# Questions on a Minibinder for N-dimethylarginine Dimethylaminohydrolase

The target is N-dimethylarginine dimethylaminohydrolase from Actinomycetes.

Target sequence: MKPEPGLPDMVFAANAAVVVEGRVFGSLFLAPERRPESVPYESWFKAEGYEVHYPESVCEGEGDLVPAGRWILAGTGFRTTRRAHREVQEFFGVPVIGLTLVDPYFYHLDTALFVLDEENIAYYPEAFSPGSREVLARLYPDAVLATREDAMAFGLNSVSDGRHVFVSPGATALTARLADRGYVPVPVDLSEFHKAGGGIKCCTQEIRS

Starting binder sequence: MKIEILAFYDEDGKEVDPILILIFDKNGKLKSIFMNDEDKPGDPFIRLKNATEEEAIKYVKSKGDYKVKRFR

The two are predicted to dock like this:
């Protein structure tokens, strides 16, 4: 999609929507200046034949809504409301596990967590409230844990195809741990996007069937 | 380990809080219940110690006339 004039963050497509099984849950951005970003995405999805729903509550798309197979992991505390999690569950018919973010440096879930494959995730535990950490530890006892240095390098704003992990080269401990677990880290240097506050995941839009 | 999620819905079909996360061992024995309750400020996920599944459902239903849906 081409960027629209006056919409400087459109290159960060992941915040625009969540797409599951031909259905689109759009975003209602917290910042009013970003709210027009939904219009071009909505138009494109409708033209491609997708069912589109827009929330009544503030919700920032795949930035805070991470489909993880059997359920959706959902962030709250900064950019997406807890009420939006219920709208998502009603719309997709898939359970939503709400996780509380507590460090304003990691204000979207996808800066603190990403899915590795159908069964596992990587995450930075200290981005989450103690209750959310306990839930994640029980759901994902074999998760790949990131250090704060990894997280600050946008290491959790990554994309995995189930084996290849496209990850910031600055996330060195995470990269080593991924390799130790049999994943194939593929370093992608997005240093210019990092200065704008985004990473690899933020530059993508996953369409899931 | 087997994980099941209970969601609750009001008479209009709208989802309400809380959700329950049920964690079973390989023999089907309930090991943990977590509840995410929006009415609890701070950290809403709490572990319900020593509760049965029935007791946790009864607690949620004490808040209203809700229907339950189980996700396996």
């Amino acid at each position: 999609m081409k960027p629209e004039p006056g919409l400087p963050d459109m290159v960060f497509a992941a915040n625009a929507a969540v797409v599951v099984e031909g259905r689109v849950f759009g975003s209602l951005f917290l910042a009013p200046e970003r709210r027009p970003e939904s219009v071009p995405y909505e138009s494109w999805f409708k033209a491609e034949g997708y069912e589109v729903h827009y929330p009544e509550s503030v919700c920032e798309g795949e930035g805070d809504l991470v489909p993880a197979g059997r359920w959706i992991l959902a962030g709250t505390g900064f950019r997406t409301t807890r009420r939006a999690h219920r709208e998502v569950q009603e719309f997709f018919g898939v359970p939503v596990i709400g996780l509380t973010l507590v460090d304003p440096y990691f204000y979207h879930l996808d800066t603190a967590l990403f899915v590795l494959d159908e069964e596992n995730i990587a995450y930075y535990p200290e981005a989450f409230s103690p209750g959310s950490r306990e839930v994640l530890a029980r759901l994902y006892p074999d998760a790949v844990l990131a250090t704060r240095e990894d997280a600050m390098a946008f290491g959790l704003n990554s994309v995995s195809d189930g084996r290849h992990v496209f990850v910031s080269p600055g996330a060195t401990a995470l990269t080593a741990r991924l390799a130790d677990r049999g994943y194939v880290p593929v370093p992608v240097d997005l240093s210019e996007f990092h200065k704008a506050g985004g990473g690899i995941k933020c530059c993508t839009q996953e369409i899931r069937s | 380990m087997k994980i099941e999620i209970l969601a609750f819905y009001d008479e209009d079909g709208k989802e309400v809080d809380p959700i329950l996360i049920l964690i079973f061992d390989k023999n089907g024995k309930l090991k943990s219940i977590f509840m995410n309750d929006e009415d609890k400020p701070g950290d809403p996920f709490i572990r319900l110690k020593n509760a049965t599944e029935e007791e946790a459902i009864k607690y949620v239903k004490s808040k209203g006339d809700y229907k339950v849906k189980r996700f396996r």

All structures and binding effects described here are computed, not measured: likely predictions that no experiment has checked.

## The loop at Pro44 and the strands around it

Q: This step makes two mutations in the starting design, Pro44 to Glu and Phe71 to Leu. Pro44 sits in a binder loop and packs against the target's Arg82. Phe71, on the fifth strand, packs against the target's Pro95. In which direction does binding to the target change, if at all?

A: Downward: binding is predicted to deteriorate plainly. The model finds no reliable placement for this variant, so its new contacts cannot be read. Leucine lacks phenylalanine's aromatic ring, which may matter beside Pro95, but the two mutations are not separated. The starting design remains the best design so far.

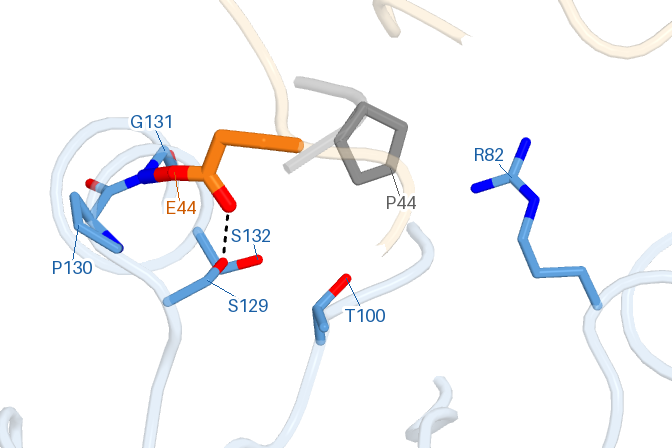
Close-up of Pro44 to Glu, with the old side chain gray, the new one orange and the target's Arg82, Thr100, Ser129, Pro130, Gly131 and Ser132 blue. Each close-up shows one of several predicted models, with close polar atoms joined by dashes; the text follows the consensus of the predictions, so the two can differ.

Q: Now the mutations are Val16 to Arg and Pro44 to Asn. Val16, in the loop before the second strand, only comes near the target's Arg86, while Pro44 packs on Arg82. Do they disrupt the binder's association with the target?

A: No, association is predicted to be promoted. Asn44's side chain hydrogen-bonds to Thr100 and to the backbone of Gly98, and the binder's Asp43 now also reaches the backbone of Ser132. Tyr9 and Glu15 lose their hydrogen bonds to Gln89. Arg16 still only nears Arg86. A polar side chain probably suits the polar spot facing position 44, though neither mutation is tested alone. Both are carried forward.

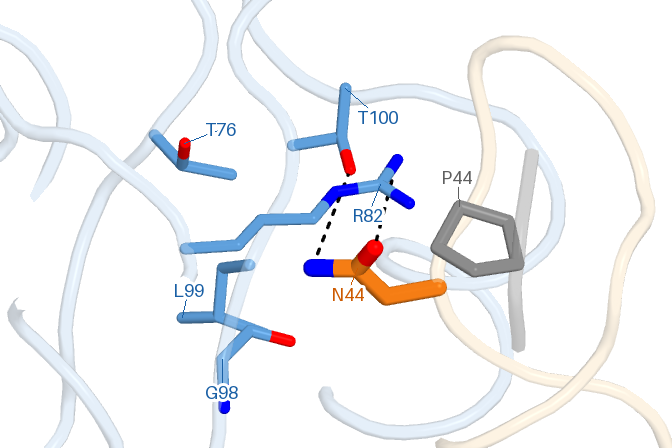
Close-up of Pro44 to Asn, with the target's Thr76, Arg82, Gly98, Leu99 and Thr100.

Q: Four mutations come together: Ile3 to Leu, Glu15 to Gln, Phe34 to Ala and Arg72 to Tyr. Ile3, on the first strand, packs on the target's Trp71 and Leu139 and hydrogen-bonds through its backbone to Arg70. Glu15, in a loop, packs on Arg83. Phe34, on the third strand, packs on Glu134, Val135 and Arg138. Arg72, at the chain's end, sits near Arg70. Is the effect on affinity positive, negative or null?

A: Negative, and the predicted loss is large. Again no reliable pose emerges, so the contacts cannot explain it. Replacing Phe34's large ring with alanine's small side chain is a plausible contributor, but four changes are entangled here. None is kept.

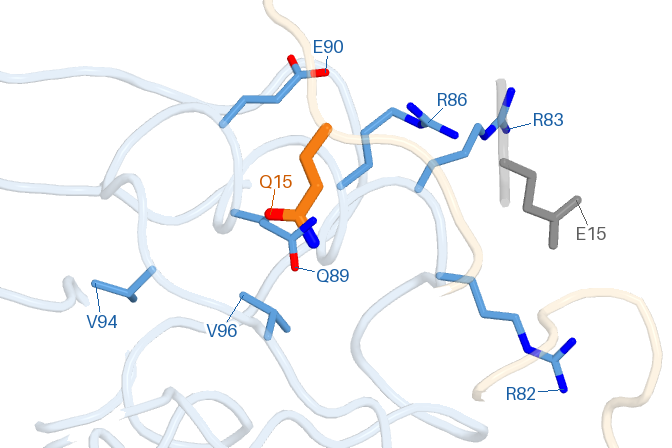
Close-up of Glu15 to Gln, the variant laid onto the earlier design's pose, with the target's Arg82, Arg83, Arg86, Gln89, Glu90, Val94 and Val96.

Q: In the best design so far, Gly42 changes to Tyr and Asn44 to Asp. Gly42 lies close to the target's Thr100 and Ser129 without much contact; Asn44 hydrogen-bonds to Thr100 and to the backbone of Gly98. What is the binding consequence?

A: Decline, and a large one by prediction. The modelled binder takes a different pose, in which neither Tyr42 nor Asp44 holds a steady contact with the target. Tyrosine is far bulkier than glycine and may not fit in this loop, but the pair is not separated. The best design so far is unchanged.

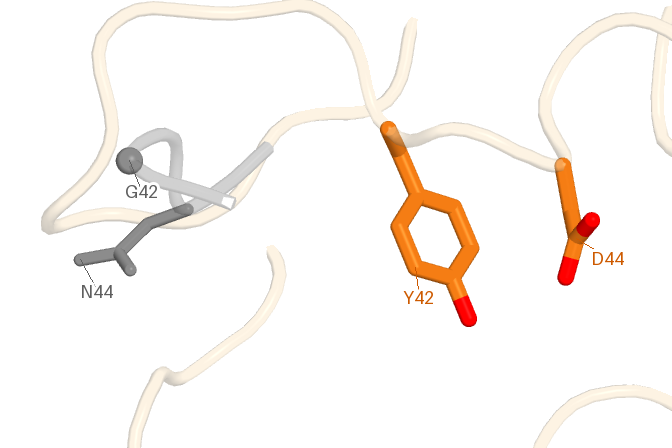
Close-up of Asn44 to Asp and Gly42 to Tyr, the old binder laid onto the new pose, with no target residue close enough to be drawn.

## The first strand and the loop at Glu15

Q: Suppose the best design so far acquires Ala7 to Val and Glu15 to Ile. Ala7, on the first strand, lies near the target's Gln89; Glu15 packs on Arg83. Which way would binding move?

A: Probably nowhere; the prediction stays flat. Val7 packs on Gln89, and Ile15 packs on Gln89 and Glu90, with a backbone hydrogen bond to Glu90. The binder's Arg47 gains a salt bridge with Glu134. Against that, Ile19 loses Ile97 and Phe71 loses Val94, so gains and losses may cancel. Neither mutation is carried forward.

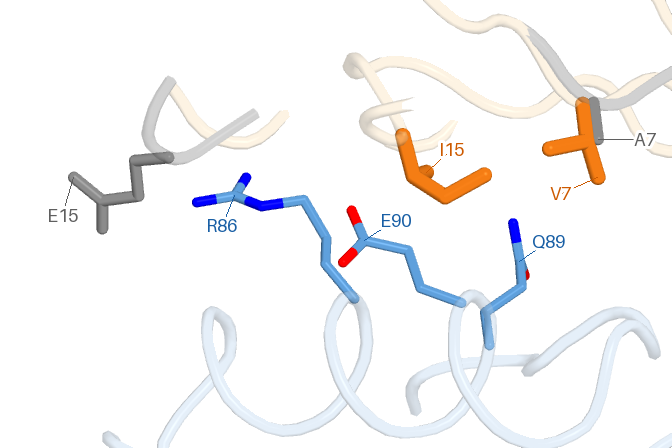
Close-up of Glu15 to Ile and Ala7 to Val, the old binder laid onto the new pose, with the target's Arg86, Gln89 and Glu90.

Q: The mutations are Lys14 to Tyr and Ile21 to Val. Lys14, in the same loop as Glu15, hydrogen-bonds through its backbone to the target's Arg86. Ile21, on the second strand, packs on Ile97. What is the direction of any change in binding?

A: No directional change is predicted. Tyr14 merely nears Arg86, and the smaller Val21 loses Ile97, ending up near Leu139. Elsewhere Asp17 packs on Glu90, Glu38 gains a backbone hydrogen bond to Arg82, and Arg47 pairs with Glu134. These gains may offset the losses. The best design so far stands.

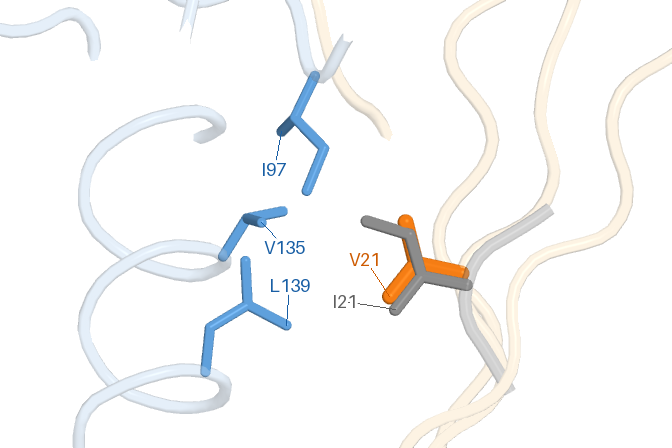
Close-up of Ile21 to Val, with the target's Ile97, Val135 and Leu139.

Q: Asp10 changes to Glu and Glu15 to Leu. Asp10, at the end of the first strand, is near the target's Arg86, and Glu15 packs on Arg83. Is the binder's association disrupted?

A: No, association is predicted to be unaffected. Leu15 packs on Gln89, Gly93 and Val94, while Glu10 has no steady contact. Asp17 loses its packing on Arg86, and Phe45 its packing on Gly131. Leucine's new greasy contacts may simply balance what goes missing. The mutations are not kept.

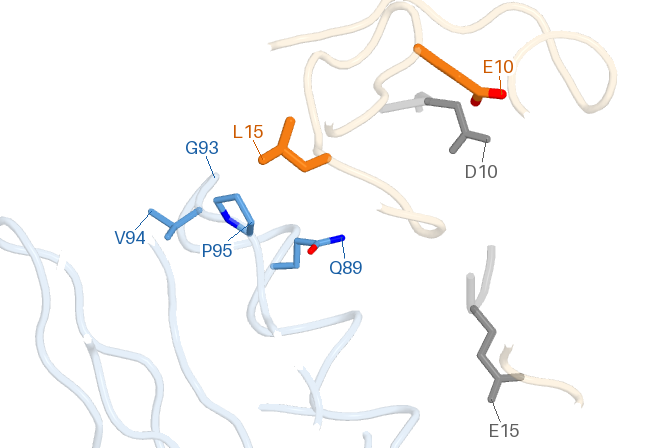
Close-up of Glu15 to Leu and Asp10 to Glu, the old binder laid onto the new pose, with the target's Gln89, Gly93, Val94 and Pro95.

Q: This step pairs Ile3 to Leu with Glu15 to Arg. Ile3 packs on the target's Trp71 and Leu139 and has a backbone hydrogen bond to Arg70; Glu15 packs on Arg83. Is the effect on affinity positive, negative or null?

A: Null, by prediction. The pose shifts. Leu3 packs on Trp71, Pro95, Ile97 and Leu139 but loses the bond to Arg70, and Arg15 packs on Arg86 with a backbone hydrogen bond to it. Leucine and isoleucine are equally large and greasy, so one may stand in for the other at position 3. The best design so far stays as it is.

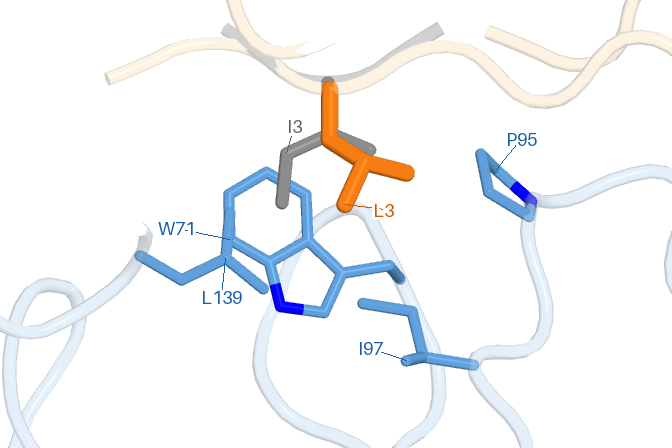
Close-up of Ile3 to Leu, the old binder laid onto the new pose, with the target's Trp71, Pro95, Ile97 and Leu139.

Q: Glu15 changes to Lys and Ile19 to Leu. Glu15 packs on the target's Arg83; Ile19, on the second strand, packs on Ile97. Describe the binding consequence.

A: None, as far as the model can tell. Lys15 only comes near Arg86, and Leu19 only near Gln89 and Val96. Both old contacts go without a predicted cost, which the contacts themselves do not explain. Nothing is carried forward.

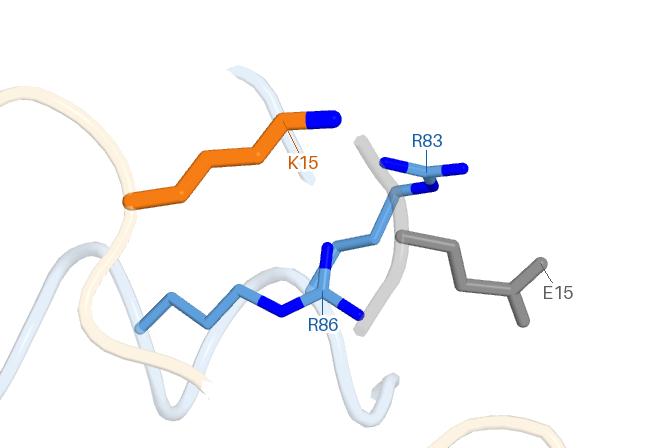
Close-up of Glu15 to Lys, the old binder laid onto the new pose, with the target's Arg83 and Arg86.

## The fourth strand and the loop before it

Q: Imagine the best design so far with Met1 to Arg, Asp43 to Ser, Phe45 to Leu and Leu48 to Ile. Met1 packs on the target's Pro141. Asp43, in the loop, hydrogen-bonds to Ser129 and to the backbone of Gly131 and Ser132. Phe45, on the fourth strand, packs on Ile97, Gly131 and Val135. Leu48 has no steady contact. Which direction would binding move?

A: Downward, most likely, by a plain predicted margin. Ser43 keeps none of Asp43's hydrogen bonds, making only a backbone one to Thr100. Leu45 packs on Glu134 and Val135, and Arg1 hydrogen-bonds to the backbone of Arg138. Ile48 still touches nothing steadily. Serine is shorter than aspartate and uncharged, so it may not reach the same partners, but four mutations share this result. All are dropped.

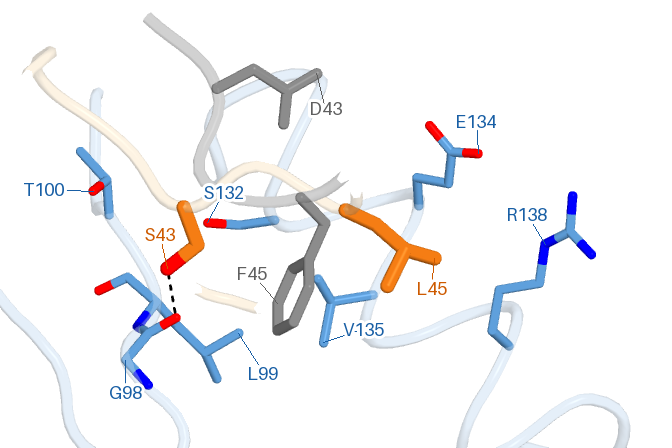
Close-up of Asp43 to Ser and Phe45 to Leu, the old binder laid onto the new pose, with the target's Gly98, Leu99, Thr100, Ser132, Glu134, Val135 and Arg138.

Q: Gly13 changes to Ala and Phe45 to Tyr. Gly13, in a loop, is near the target's Arg86; Phe45 packs on Ile97, Gly131 and Val135. Which way does binding go?

A: Downward: a large deterioration is predicted. No dependable pose is available to show why. Tyrosine adds a polar hydroxyl to phenylalanine's ring, perhaps unwelcome beside Ile97 and Val135, but Gly13 changes too. The best design so far is retained.

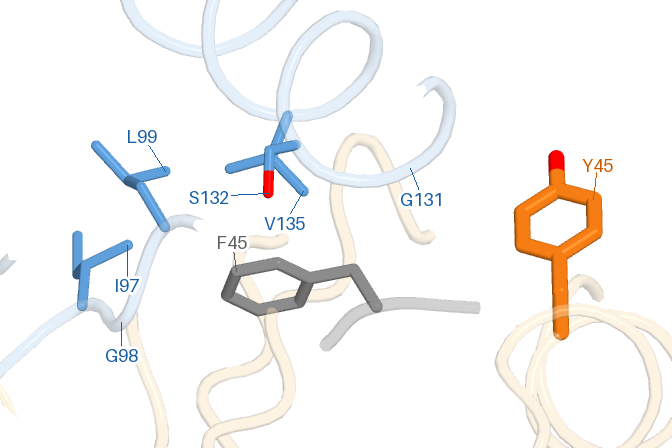
Close-up of Phe45 to Tyr, the variant laid onto the earlier design's pose, with the target's Ile97, Gly98, Leu99, Gly131, Ser132 and Val135.

## Charges and greasy patches across the sheet

Q: Tyr9 changes to Lys and Asp10 to Ser, both on the first strand. Tyr9 packs on the target's Gln89 and Glu90, and Asp10 lies near Arg86. Does this disrupt association?

A: No, association is predicted to be promoted. Lys9 forms a salt bridge with Glu90, and Arg47 gains one with Glu134. Ser10 makes no steady contact. The likely reason is opposite charge at position 9, although the change at Asp10 is not isolated. Both mutations join the best design so far.

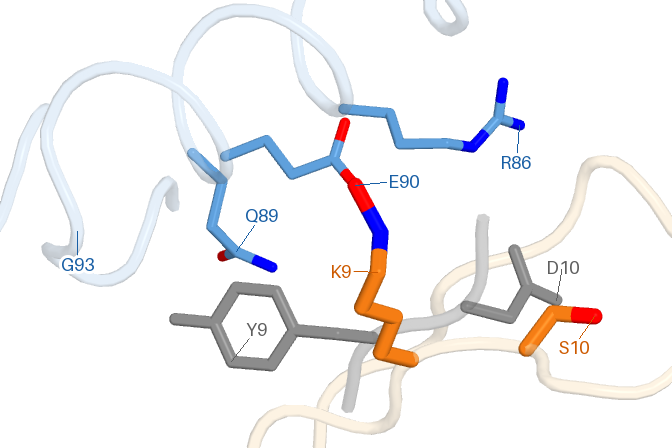
Close-up of Tyr9 to Lys and Asp10 to Ser, with the target's Arg86, Gln89, Glu90 and Gly93.

Q: Arg47 changes to Lys and Phe71 to His. Arg47, on the fourth strand, is paired with the target's Glu134 but also close to the like-charged Arg138. Phe71 packs on Gly93 and Pro95. Positive, negative or null?

A: Null, by prediction. Lys47 loses the salt bridge and stays near Arg138; His71 still packs on Pro95 but not Gly93. Histidine is aromatic too, which may be why that packing survives. Neither mutation is kept.

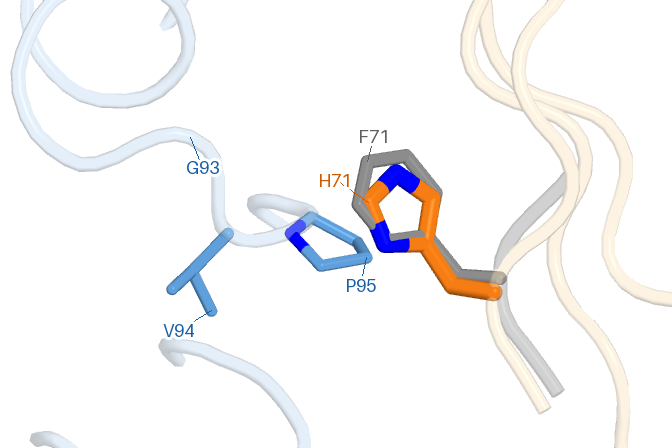
Close-up of Phe71 to His, with the target's Gly93, Val94 and Pro95.

Q: Ala7 to Val is paired with Ile23 to Phe. Ala7 is near the target's Gln89, and Ile23, on the second strand, packs on Arg138. What is the consequence?

A: Improvement, by prediction. Val7 packs on Gln89 and Pro95, and Phe23 on Arg138 and Leu139, while Met1 loses Pro141. Larger greasy side chains probably cover more of the target here. Val7 gave no change when paired with Ile15, but Phe23 is never tried alone, so credit stays shared. Both are carried forward.

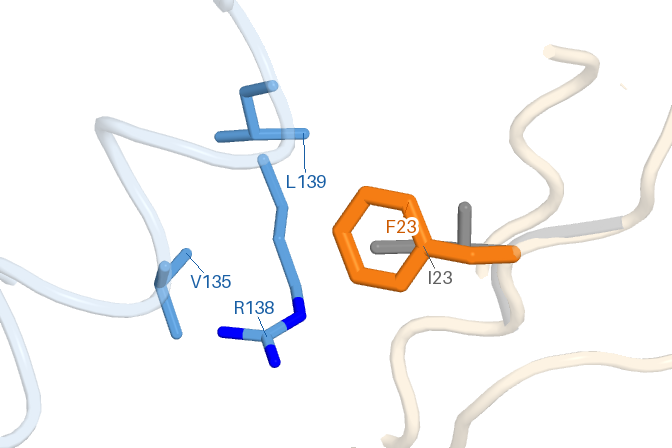
Close-up of Ile23 to Phe, with the target's Val135, Arg138 and Leu139.

## The loops at positions 16 and 43, and the strands between

Q: Suppose the best design so far acquires Arg16 to Leu, Ser32 to Asp, Lys40 to Arg and Phe45 to Ile. Arg16 is near the target's Arg86, and Ser32, on the third strand, near Arg138. Lys40, in a loop, has a backbone hydrogen bond to Arg82. Phe45 packs on Ile97, Gly131 and Val135. Which direction would binding move?

A: Upward, most likely. Leu16 packs on Arg82, Arg83 and Arg86, and Asp32 forms a salt bridge with Arg138. Arg40 keeps its backbone bond; Ile45 keeps Gly131 and Val135 but loses Ile97. Glu15 loses a salt bridge with Arg83. Taking a positive charge away from the target's arginines and placing a negative one beside Arg138 plausibly helps, though the four are not separated. All are carried forward.

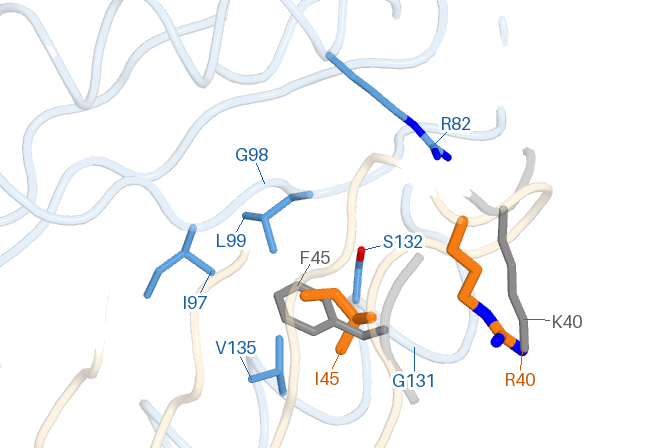
Close-up of Phe45 to Ile and Lys40 to Arg, with the target's Arg82, Ile97, Gly98, Leu99, Gly131, Ser132 and Val135.

Q: Leu16 changes to Ala and Asp43 to Ser. Leu16 packs on the target's Arg82, Arg83 and Arg86; Asp43 hydrogen-bonds to Ser129 and to the backbone of Gly131. In which direction does binding change?

A: Downward: binding is predicted to deteriorate plainly. Ala16 and Ser43 only come near their old partners, and Arg40 and Gly42 lose backbone hydrogen bonds to Arg82. Asn36 gains a hydrogen bond to the backbone of Gly98. Both new side chains are smaller, which probably accounts for the lost contact, but their shares are unknown. The best design so far is unchanged.

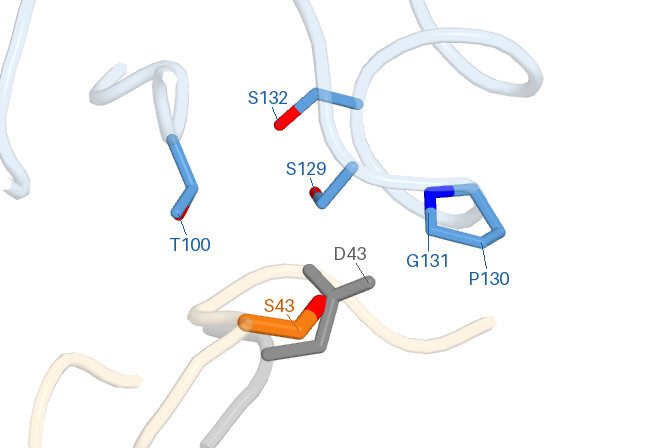
Close-up of Asp43 to Ser, with the target's Thr100, Ser129, Pro130, Gly131 and Ser132.

## The whole complex

The best design overall is the one that gained Leu16, Asp32, Arg40 and Ile45. It is predicted to bind far better than the starting design.

Final binder sequence: MKIEILVFKSEDGKELDPILILFFDKNGKLKDIFMNDEDRPGDNIIRLKNATEEEAIKYVKSKGDYKVKRFR

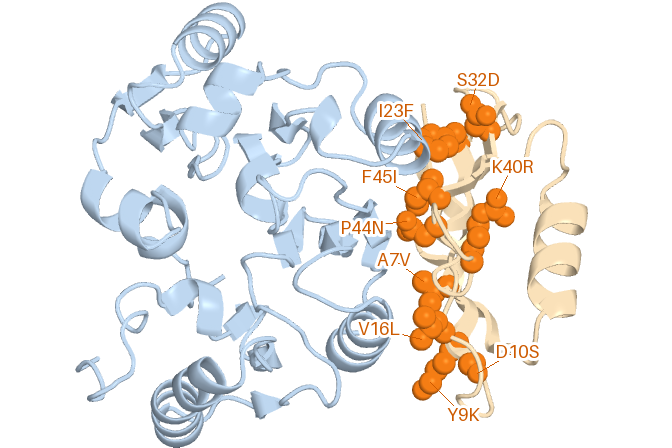
The whole final complex, target pale blue and binder pale orange, with the side chains that differ from the start as orange spheres.

## What this target wants from a binder

The predictions favor a greasy sheet framed by well-placed polar and charged side chains. Ile3, Ile5, Val7, Ile19, Ile21, Phe23, Phe34, Ile45 and Phe71 cover a patch that includes Trp71, Pro95, Ile97, Val135 and Leu139. Position 45 seems to need a greasy side chain: isoleucine appears in a favored combination, leucine and tyrosine in unfavorable ones. At 71, histidine is tolerated, while leucine appears only in a losing pair.

Around the sheet, charge should oppose charge: Lys9 faces Glu90, Asp32 faces Arg138, and Arg47 faces Glu134, though losing that third pairing shows no clear cost. Position 16, among the target's arginines, favors a sizeable greasy side chain such as leucine. Asp43 and Asn44 hydrogen-bond to the loops around Ser129 and Gly98; both steps that put serine at 43 are predicted to be worse. Position 15 looks forgiving, since isoleucine, leucine, arginine and lysine all leave the prediction flat.

What to avoid, with the doubt that shared steps leave, is shrinking Leu16 or Asp43, trimming Phe34 to alanine, putting bulk at Gly42, or placing an acid at position 44.